Biochemist: An aspartate on one of the target's strands stands out, with the nanobody's CDR2 hydrogen-bonded to it and CDR3 resting against it. The target is the glycine cleavage system transcriptional repressor from Rhodanobacteraceae.

Its sequence is: MNRPSARAGTDNQLLIHTLTPAPRTPLLTLTKRIADAGCSLSDARVSTIGNDTSLLMLATGAWDAIAKLETALAKLGRDEELRLSHYRTGPREQTGTLLPYLVEVVAADRPGILVKVVEFFSRHDIRVEQLSSMRYQAMQTGAQMFQAQITIGIPSQIHLATLRDDFLELCDGLNLDAIMDPVKF

The starting nanobody is: QVQLQESGGGLVQAGGSLRLSCAASGSTSSIKRNGWYRQAPGKEREQVAGIFGKKTKIYADSVKGRFTISRDNDTVYLQMNSLKPEDTAVYYCAASLQLIPYDGDGYDYWGQGTQVTVSS

Predicted starting complex, target first:
Amino acid sequence: MNRPSARAGTDNQLLIHTLTPAPRTPLLTLTKRIADAGCSLSDARVSTIGNDTSLLMLATGAWDAIAKLETALAKLGRDEELRLSHYRTGPREQTGTLLPYLVEVVAADRPGILVKVVEFFSRHDIRVEQLSSMRYQAMQTGAQMFQAQITIGIPSQIHLATLRDDFLELCDGLNLDAIMDPVKF
Amino acid sequence: QVQLQESGGGLVQAGGSLRLSCAASGSTSSIKRNGWYRQAPGKEREQVAGIFGKKTKIYADSVKGRFTISRDNDTVYLQMNSLKPEDTAVYYCAASLQLIPYDGDGYDYWGQGTQVTVSS
Repeated sequence: MNRPSARAGTDNQLLIHTLTPAPRTPLLTLTKRIADAGCSLSDARVSTIGNDTSLLMLATGAWDAIAKLETALAKLGRDEELRLSHYRTGPREQTGTLLPYLVEVVAADRPGILVKVVEFFSRHDIRVEQLSSMRYQAMQTGAQMFQAQITIGIPSQIHLATLRDDFLELCDGLNLDAIMDPVKF
Repeated sequence: QVQLQESGGGLVQAGGSLRLSCAASGSTSSIKRNGWYRQAPGKEREQVAGIFGKKTKIYADSVKGRFTISRDNDTVYLQMNSLKPEDTAVYYCAASLQLIPYDGDGYDYWGQGTQVTVSS
């Protein structure tokens, strides 16, 4: 019996995560298994932090293609002794357009910078889509620095000028240098 | 699109002070980071100070406590106190349109330089 195929957007989604010590990554193997099951890869992220690599993937397909993939992933996890998890998930529920913005923060390194920035976005119900941060020593001066690049999605109904002014005022009070600008293609 | 011009160099006795200015013109609202560099004869250019936005400041160890970088609108300053003969160099201001330096410590725009000479 077929699944109810009359529904628009009936693609099923499977979220897949692996964590492996570098340089091990099952990227090729996973992309092959997704394709072999008849699924599409909708989104993928690869991050190596310290000595570990995290791989996060979103596969989409018909109900039975996803079921085939789940079976293949269970076998792969056993056969390769991978830290692999997966679960079925829903599409992202969005009633409006999200405008992508880049936030950059620079400061002398100290604890607690990111929490203040993230608290601001949380208060405004703004989702952080991606975040990359690092601590570094400036090469010629030896200064200990903190930097972060944060991608956010701003709902189009938010009054951007007010949000940006409030964010920059927060950063000013925290002695942070920051920008909030549209993402450029 | 950004042009930089230094001023305020000159001859000063050891222990004295100078204030360098760097005036920016063009697309100045796009400037996110500034720096001061110096180059003595026979030496490589070195960064003595940097400022990210208007607040975060960095200094080379050789000038800490003596030099202060600041920015007021489109002008960047380097206040140089307790000058030593070793501070003799051509001083350059630099600007970048990027707050975070994707290519390391790079700067996009440079001034022509101003001579500072500290006599013993």

Structural biologist: That is Asp177, numbering each chain sequentially rather than by an antibody scheme. The site also includes the target's strand residues Glu104, Val106, Met145 and Gln147. All structures and binding effects here are computed, not measured, and may be mistaken.

Biochemist: What does G53L do in CDR2?

Structural biologist: It ranks better and becomes the working design. The binder's Gly53 only grazes target Asp177, whereas leucine lies against Asp177 and Ala178, probably filling space that glycine leaves empty. Nearby, binder Phe52 also reaches Asp177, and the salt bridge to target Asp172 passes from Lys55 to Lys54.

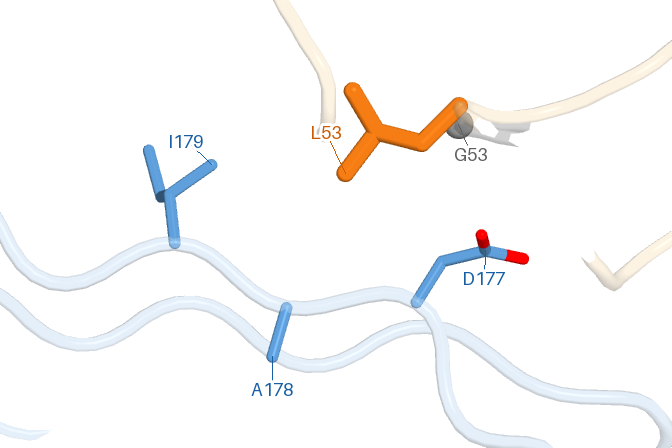
G53L beside target Asp177, Ala178 and Ile179, with the old residue gray, the new one orange and the target blue. Dashes in these pictures mark polar contacts in a single prediction; some don't hold up in repeat predictions, and the text doesn't count them.

Biochemist: How about L53P and I58L in CDR2, with D105N in CDR3?

Structural biologist: That candidate ranks far worse. It has no reliable predicted placement, so its contacts are unknown. Proline may distort CDR2 where Leu53 meets target Asp177, but any of the substitutions could be responsible.

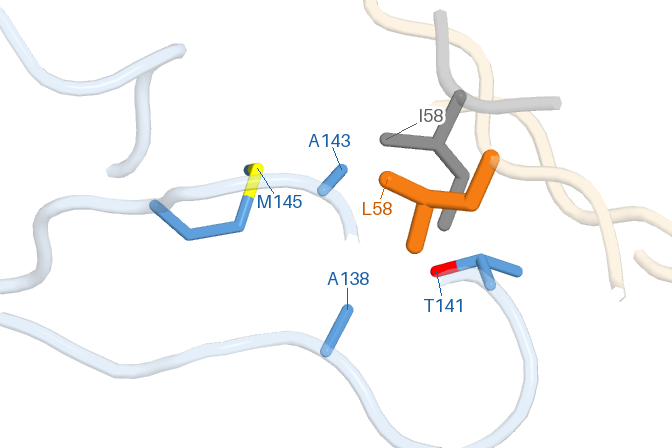
I58L with target Ala138, Thr141, Ala143 and Met145.

Biochemist: And L53F with the CDR3 substitutions L99I and I100V?

Structural biologist: Together they are computed to be strongly unfavorable. Phe53 gives up target Ala178 and reaches Glu104, Val106 and Ile179. Ile99 leaves Asp177 and Ala178, while Val100 shifts from Glu104, Val106 and Gln149 toward Met134 and Tyr136. Every side chain stays hydrophobic, yet the interface rearranges, which suggests that shape matters here.

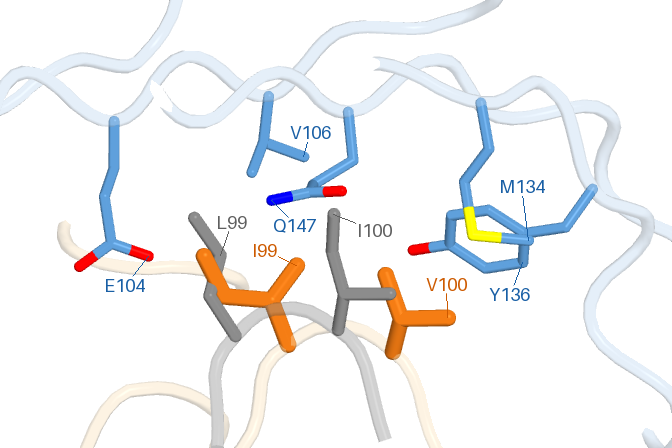
I100V and L99I near target Glu104, Val106, Tyr136 and Gln147, with the old binder overlaid on the new pose.

Biochemist: What comes of F52W, L53D and I100L?

Structural biologist: This set ranks far below the working design. Trp52 keeps the target partners of Phe52, but Asp53 hardly meets Asp177, and Leu100 loses Val106 and Gln149. A carboxylate beside the target's aspartate is a plausible penalty, though its effect isn't isolated.

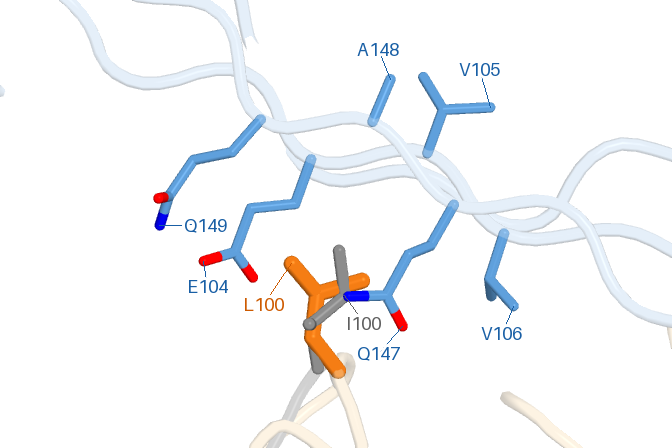
I100L with target Glu104, Val106, Gln147 and Gln149.

Biochemist: What about L53H alone?

Structural biologist: It ranks far worse. Histidine still touches target Asp177 but loses Ala178, and the Asp172 salt bridge returns to binder Lys55. The flat, polar ring seems a poor substitute for leucine's aliphatic branch against that small alanine.

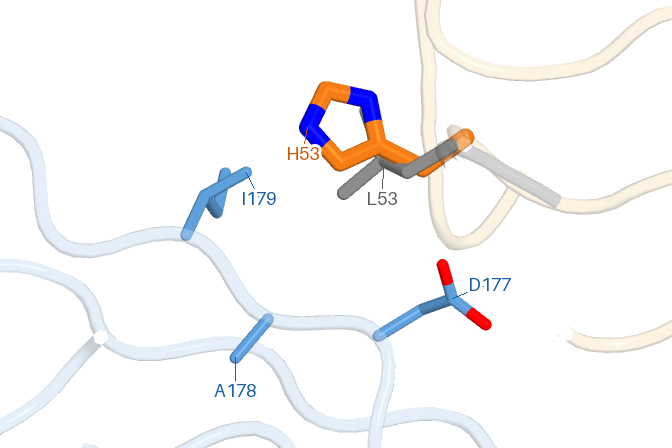
L53H beside target Asp177, Ala178 and Ile179.

Biochemist: Suppose L53S comes with L99Y and D105M.

Structural biologist: The combination is computed to be very unfavorable, and no dependable pose emerges. It alters both binder leucines that cover target Asp177 and Ala178, and removes the carboxylate that bonds to the backbone of Met139. I can't separate those costs.

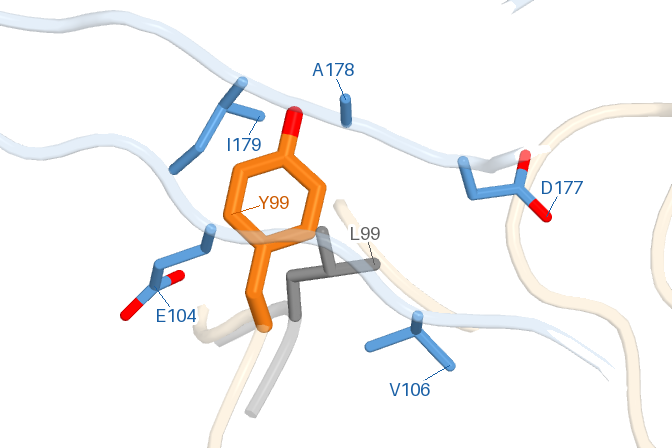
L99Y overlaid on the earlier design's pose, near target Glu104, Val106, Asp177 and Ala178.

Biochemist: How does I58Y fare?

Structural biologist: Worse than the working design. Tyrosine keeps isoleucine's contacts with target Thr141, Ala143 and Met145 and adds Ala138, but binder Thr56 loses Met145. The ring may disturb neighboring packing, although the contacts don't settle it.

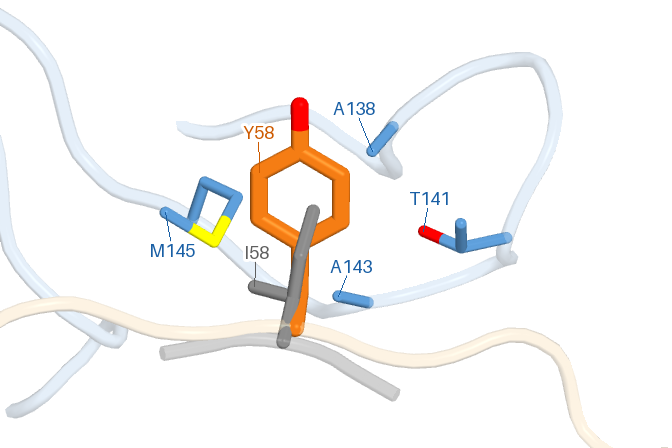
I58Y among target Ala138, Thr141, Ala143 and Met145.

Biochemist: Does removing a CDR2 charge with K55L matter?

Structural biologist: The ranking is essentially unchanged, and the working design keeps lysine. Leucine loses contact with target Asp172, including a hydrogen bond to its backbone, but still rests on Asn175 and Asp177 and keeps its own backbone bond to Asp177. The charge appears dispensable.

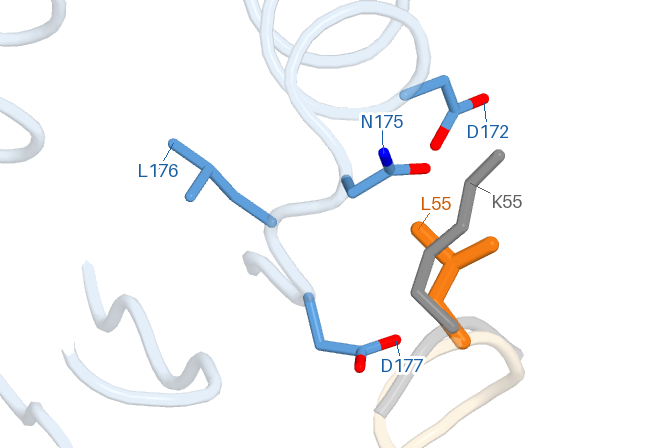
K55L with target Asp172, Asn175, Leu176 and Asp177.

Biochemist: And removing one from CDR3, with D105L?

Structural biologist: That is computed to be unfavorable. Both side chains touch target Ala138, but only the binder's aspartate hydrogen-bonds to the backbone of Met139. Leucine's side chain cannot accept that bond, which likely explains the cost.

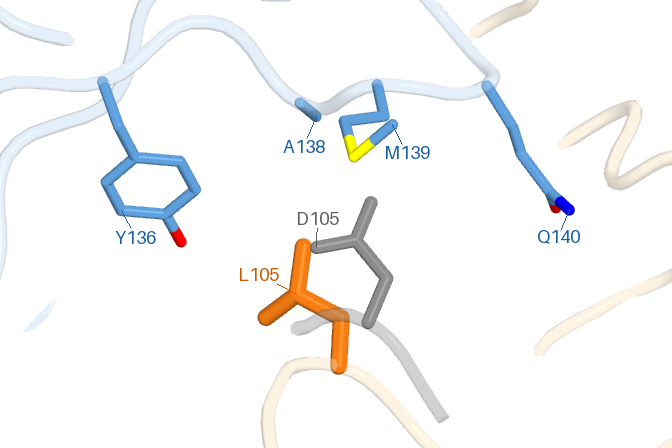
D105L near target Tyr136, Ala138, Met139 and Gln140.

Biochemist: What happens with I100P?

Structural biologist: The candidate ranks worse. Ile100 spans target Glu104, Val106, Gln147 and Gln149, while proline sits against Tyr136 and makes a backbone hydrogen bond to Gln147. Binder Lys54 and Lys55 also lose their polar links to Asp172. The new contacts apparently don't repay those losses.

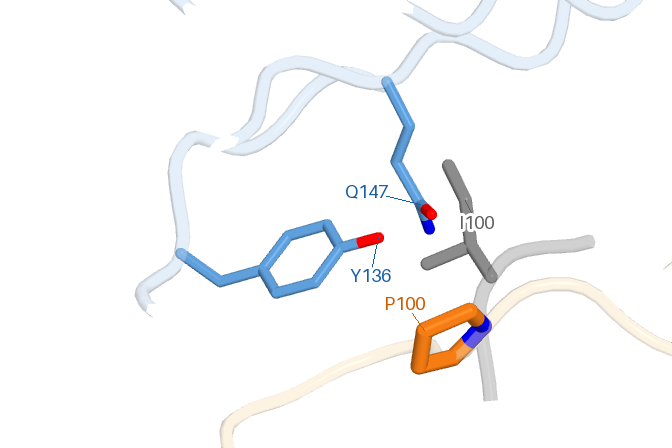
I100P with target Tyr136 and Gln147, the old binder overlaid on the new pose.

Biochemist: Take K55R, L99R and D105V together.

Structural biologist: They rank much worse, with no trustworthy model of the complex. Arg99 would bring a charge to where leucine covers target Val106, and Val105 lacks the side chain that bonds to Met139. Either might hurt, but neither can be singled out.

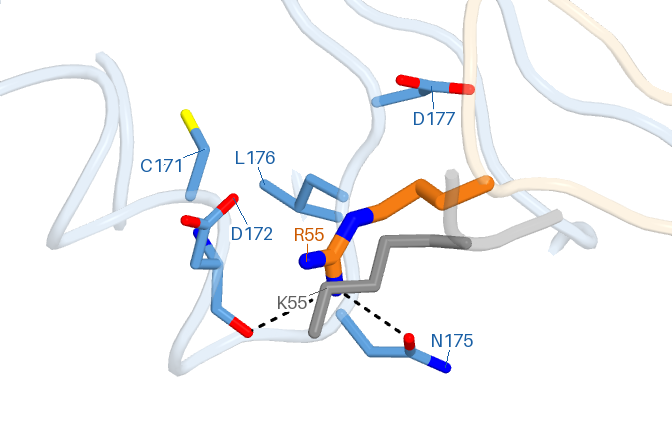
K55R beside target Asp172, Asn175 and Asp177.

Biochemist: What does T56S do in CDR2?

Structural biologist: It comes out about level, so threonine stays. Serine preserves the backbone and side-chain hydrogen bonds to target Asp177 but loses Ala107 and Met145, while binder Leu53 gains a backbone bond to Asp177. The hydroxyl probably matters more than the methyl group.

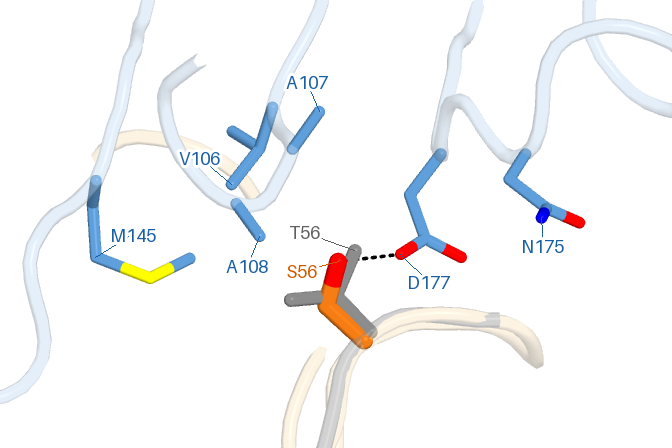
T56S with target Ala107, Met145 and Asp177.

Biochemist: And an aromatic ring in CDR3, with L99F?

Structural biologist: It is computed to be unfavorable. Phenylalanine retains leucine's target partners, Glu104, Val106, Asp177 and Ala178, and adds Val105 and Ile179. The contacts don't explain the decline, and touching more residues need not mean fitting them better.

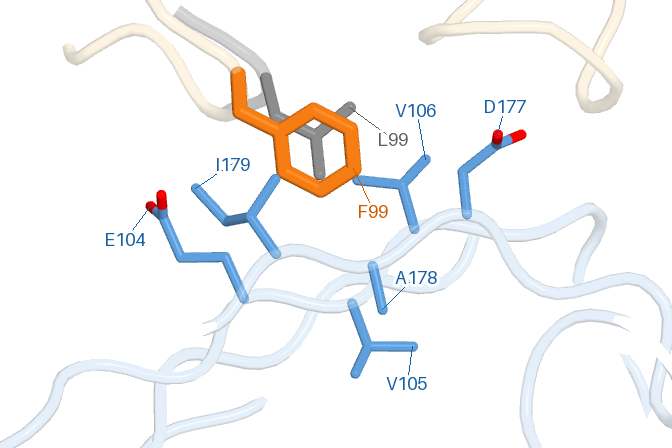
L99F among target Glu104, Val105, Val106, Asp177, Ala178 and Ile179.

Biochemist: How do L53Y, Y59D and L99I perform?

Structural biologist: They rank far worse, and the binder's placement becomes uncertain. In the working design, Tyr59 of CDR2 only brushes target Thr141, whereas both leucines sit against Asp177 and Ala178. That makes the leucine substitutions the likelier causes, without clearing Y59D.

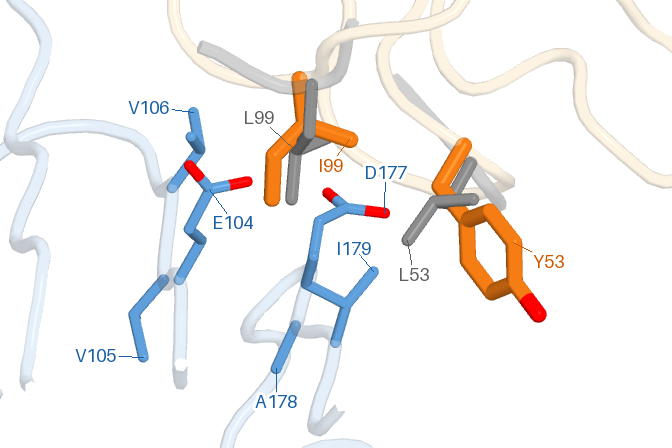
L99I and L53Y near target Glu104, Val106, Asp177 and Ala178.

Biochemist: What does L99I do by itself?

Structural biologist: Even alone, it is computed to be strongly unfavorable. Isoleucine keeps target Glu104 and Val106 but trades Asp177 and Ala178 for Gln147. Elsewhere in the binder, Phe52 loses Asp177, and Lys32 of CDR1 leaves Ile179 for a salt bridge with Glu104. Branching closer to the backbone seems to shift the whole fit, and could be enough to account for both earlier candidates containing L99I.

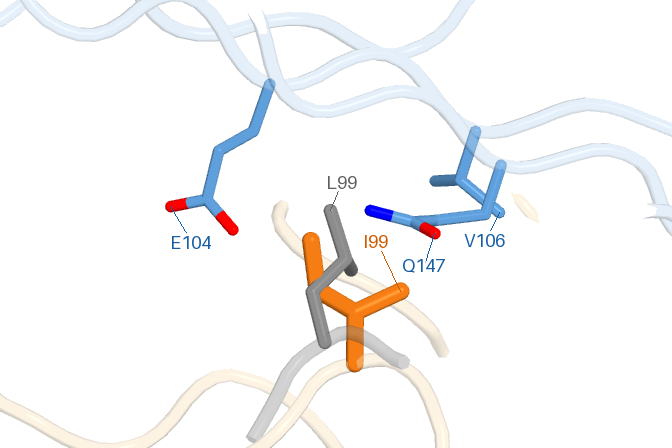
L99I with target Glu104, Val106 and Gln147, the old binder overlaid on the new pose.

Biochemist: What about K55L with I100L and P101V?

Structural biologist: This candidate ranks better, and all three substitutions enter the working design. Pro101 in CDR3 has no consistent target contact, but Val101 leans on Tyr136 and forms a backbone hydrogen bond to Gln147. Leu100 keeps Glu104, Gln147 and Gln149 while losing Val106, Leu55 keeps Asn175 and Asp177, and binder Ile58 loses Met145. Replacing proline frees a backbone NH, which may help CDR3 settle against the strand. K55L alone is neutral, so the CDR3 pair is the likelier source of the gain, though neither member is isolated.

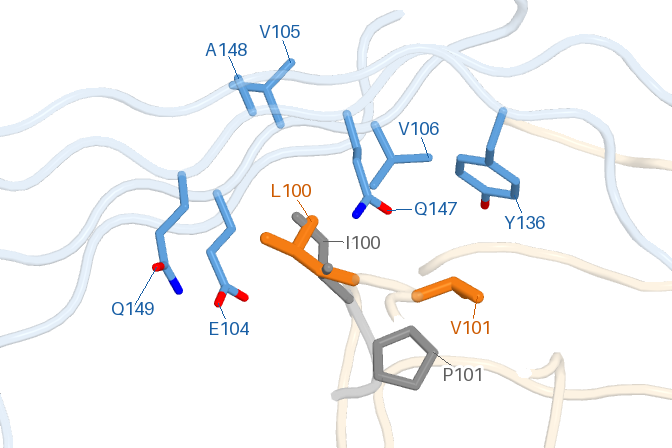
I100L and P101V with target Glu104, Tyr136, Gln147 and Gln149.

Biochemist: On that design, what do F52N, L53Y and L55F do?

Structural biologist: They rank far worse and yield no convincing pose. Asparagine removes the ring that covers target Val106 and Met145, while bulkier aromatics replace the leucines beside Asp177. Lost hydrophobic packing and crowding are both possible.

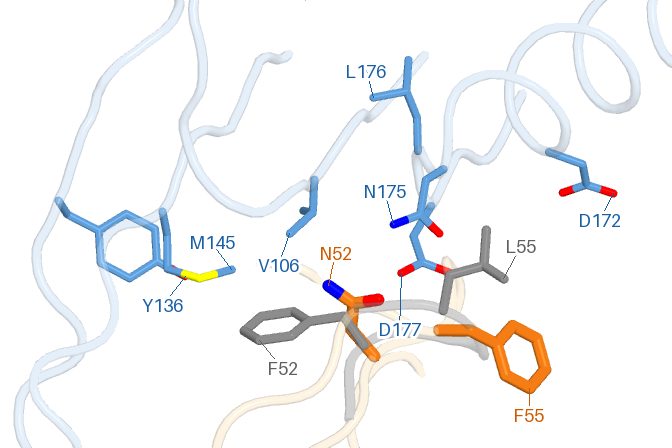
F52N and L55F overlaid on the earlier design's pose, near target Val106, Met145, Asn175 and Asp177.

Biochemist: Which design is best overall?

Structural biologist: The one carrying G53L, K55L, I100L and P101V. It ranks far better than the starting nanobody, and its interface is predicted with moderate confidence.

Its sequence is: QVQLQESGGGLVQAGGSLRLSCAASGSTSSIKRNGWYRQAPGKEREQVAGIFLKLTKIYADSVKGRFTISRDNDTVYLQMNSLKPEDTAVYYCAASLQLLVYDGDGYDYWGQGTQVTVSS

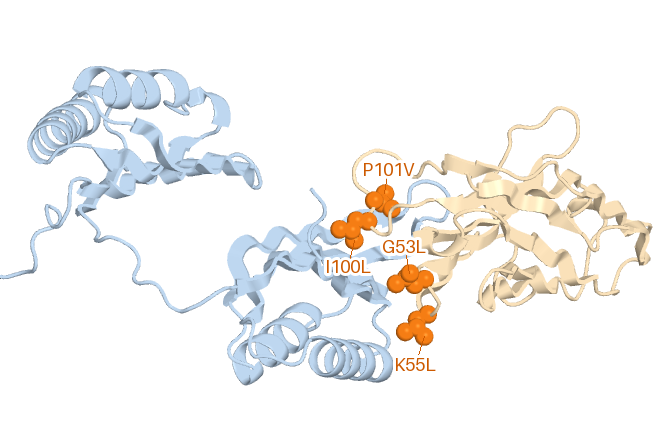
The whole final complex, with the target pale blue, the binder pale orange and the side chains that differ from the start as orange spheres.

Biochemist: So what does this target want from a binder?

Structural biologist: The predictions favor a CDR2 that holds target Asp177 through backbone hydrogen bonds from binder positions 54 to 56, plus a threonine or serine hydroxyl at 56. Hydrophobic side chains surround those bonds, with Phe52 on target Val106 and Met145, Leu53 on Asp177 and Ala178, and Ile58 on Thr141 and Ala143. Binder Lys54 pairs with Asp172, position 55 accepts lysine or leucine, and framework Gln47 contacts target Gln140.

In CDR3, they favor Leu99 against target Glu104 and Val106, followed by aliphatic residues at 100 and 101 that reach Gln147, Gln149 and Tyr136. Aspartate is preferred to leucine at binder position 105.

They argue against histidine at 53, tyrosine at 58, proline at 100, and phenylalanine or especially isoleucine at 99. Other replacements for Leu53 also rank poorly, though only in combinations. On this surface, side-chain shape appears to count for more than added bulk.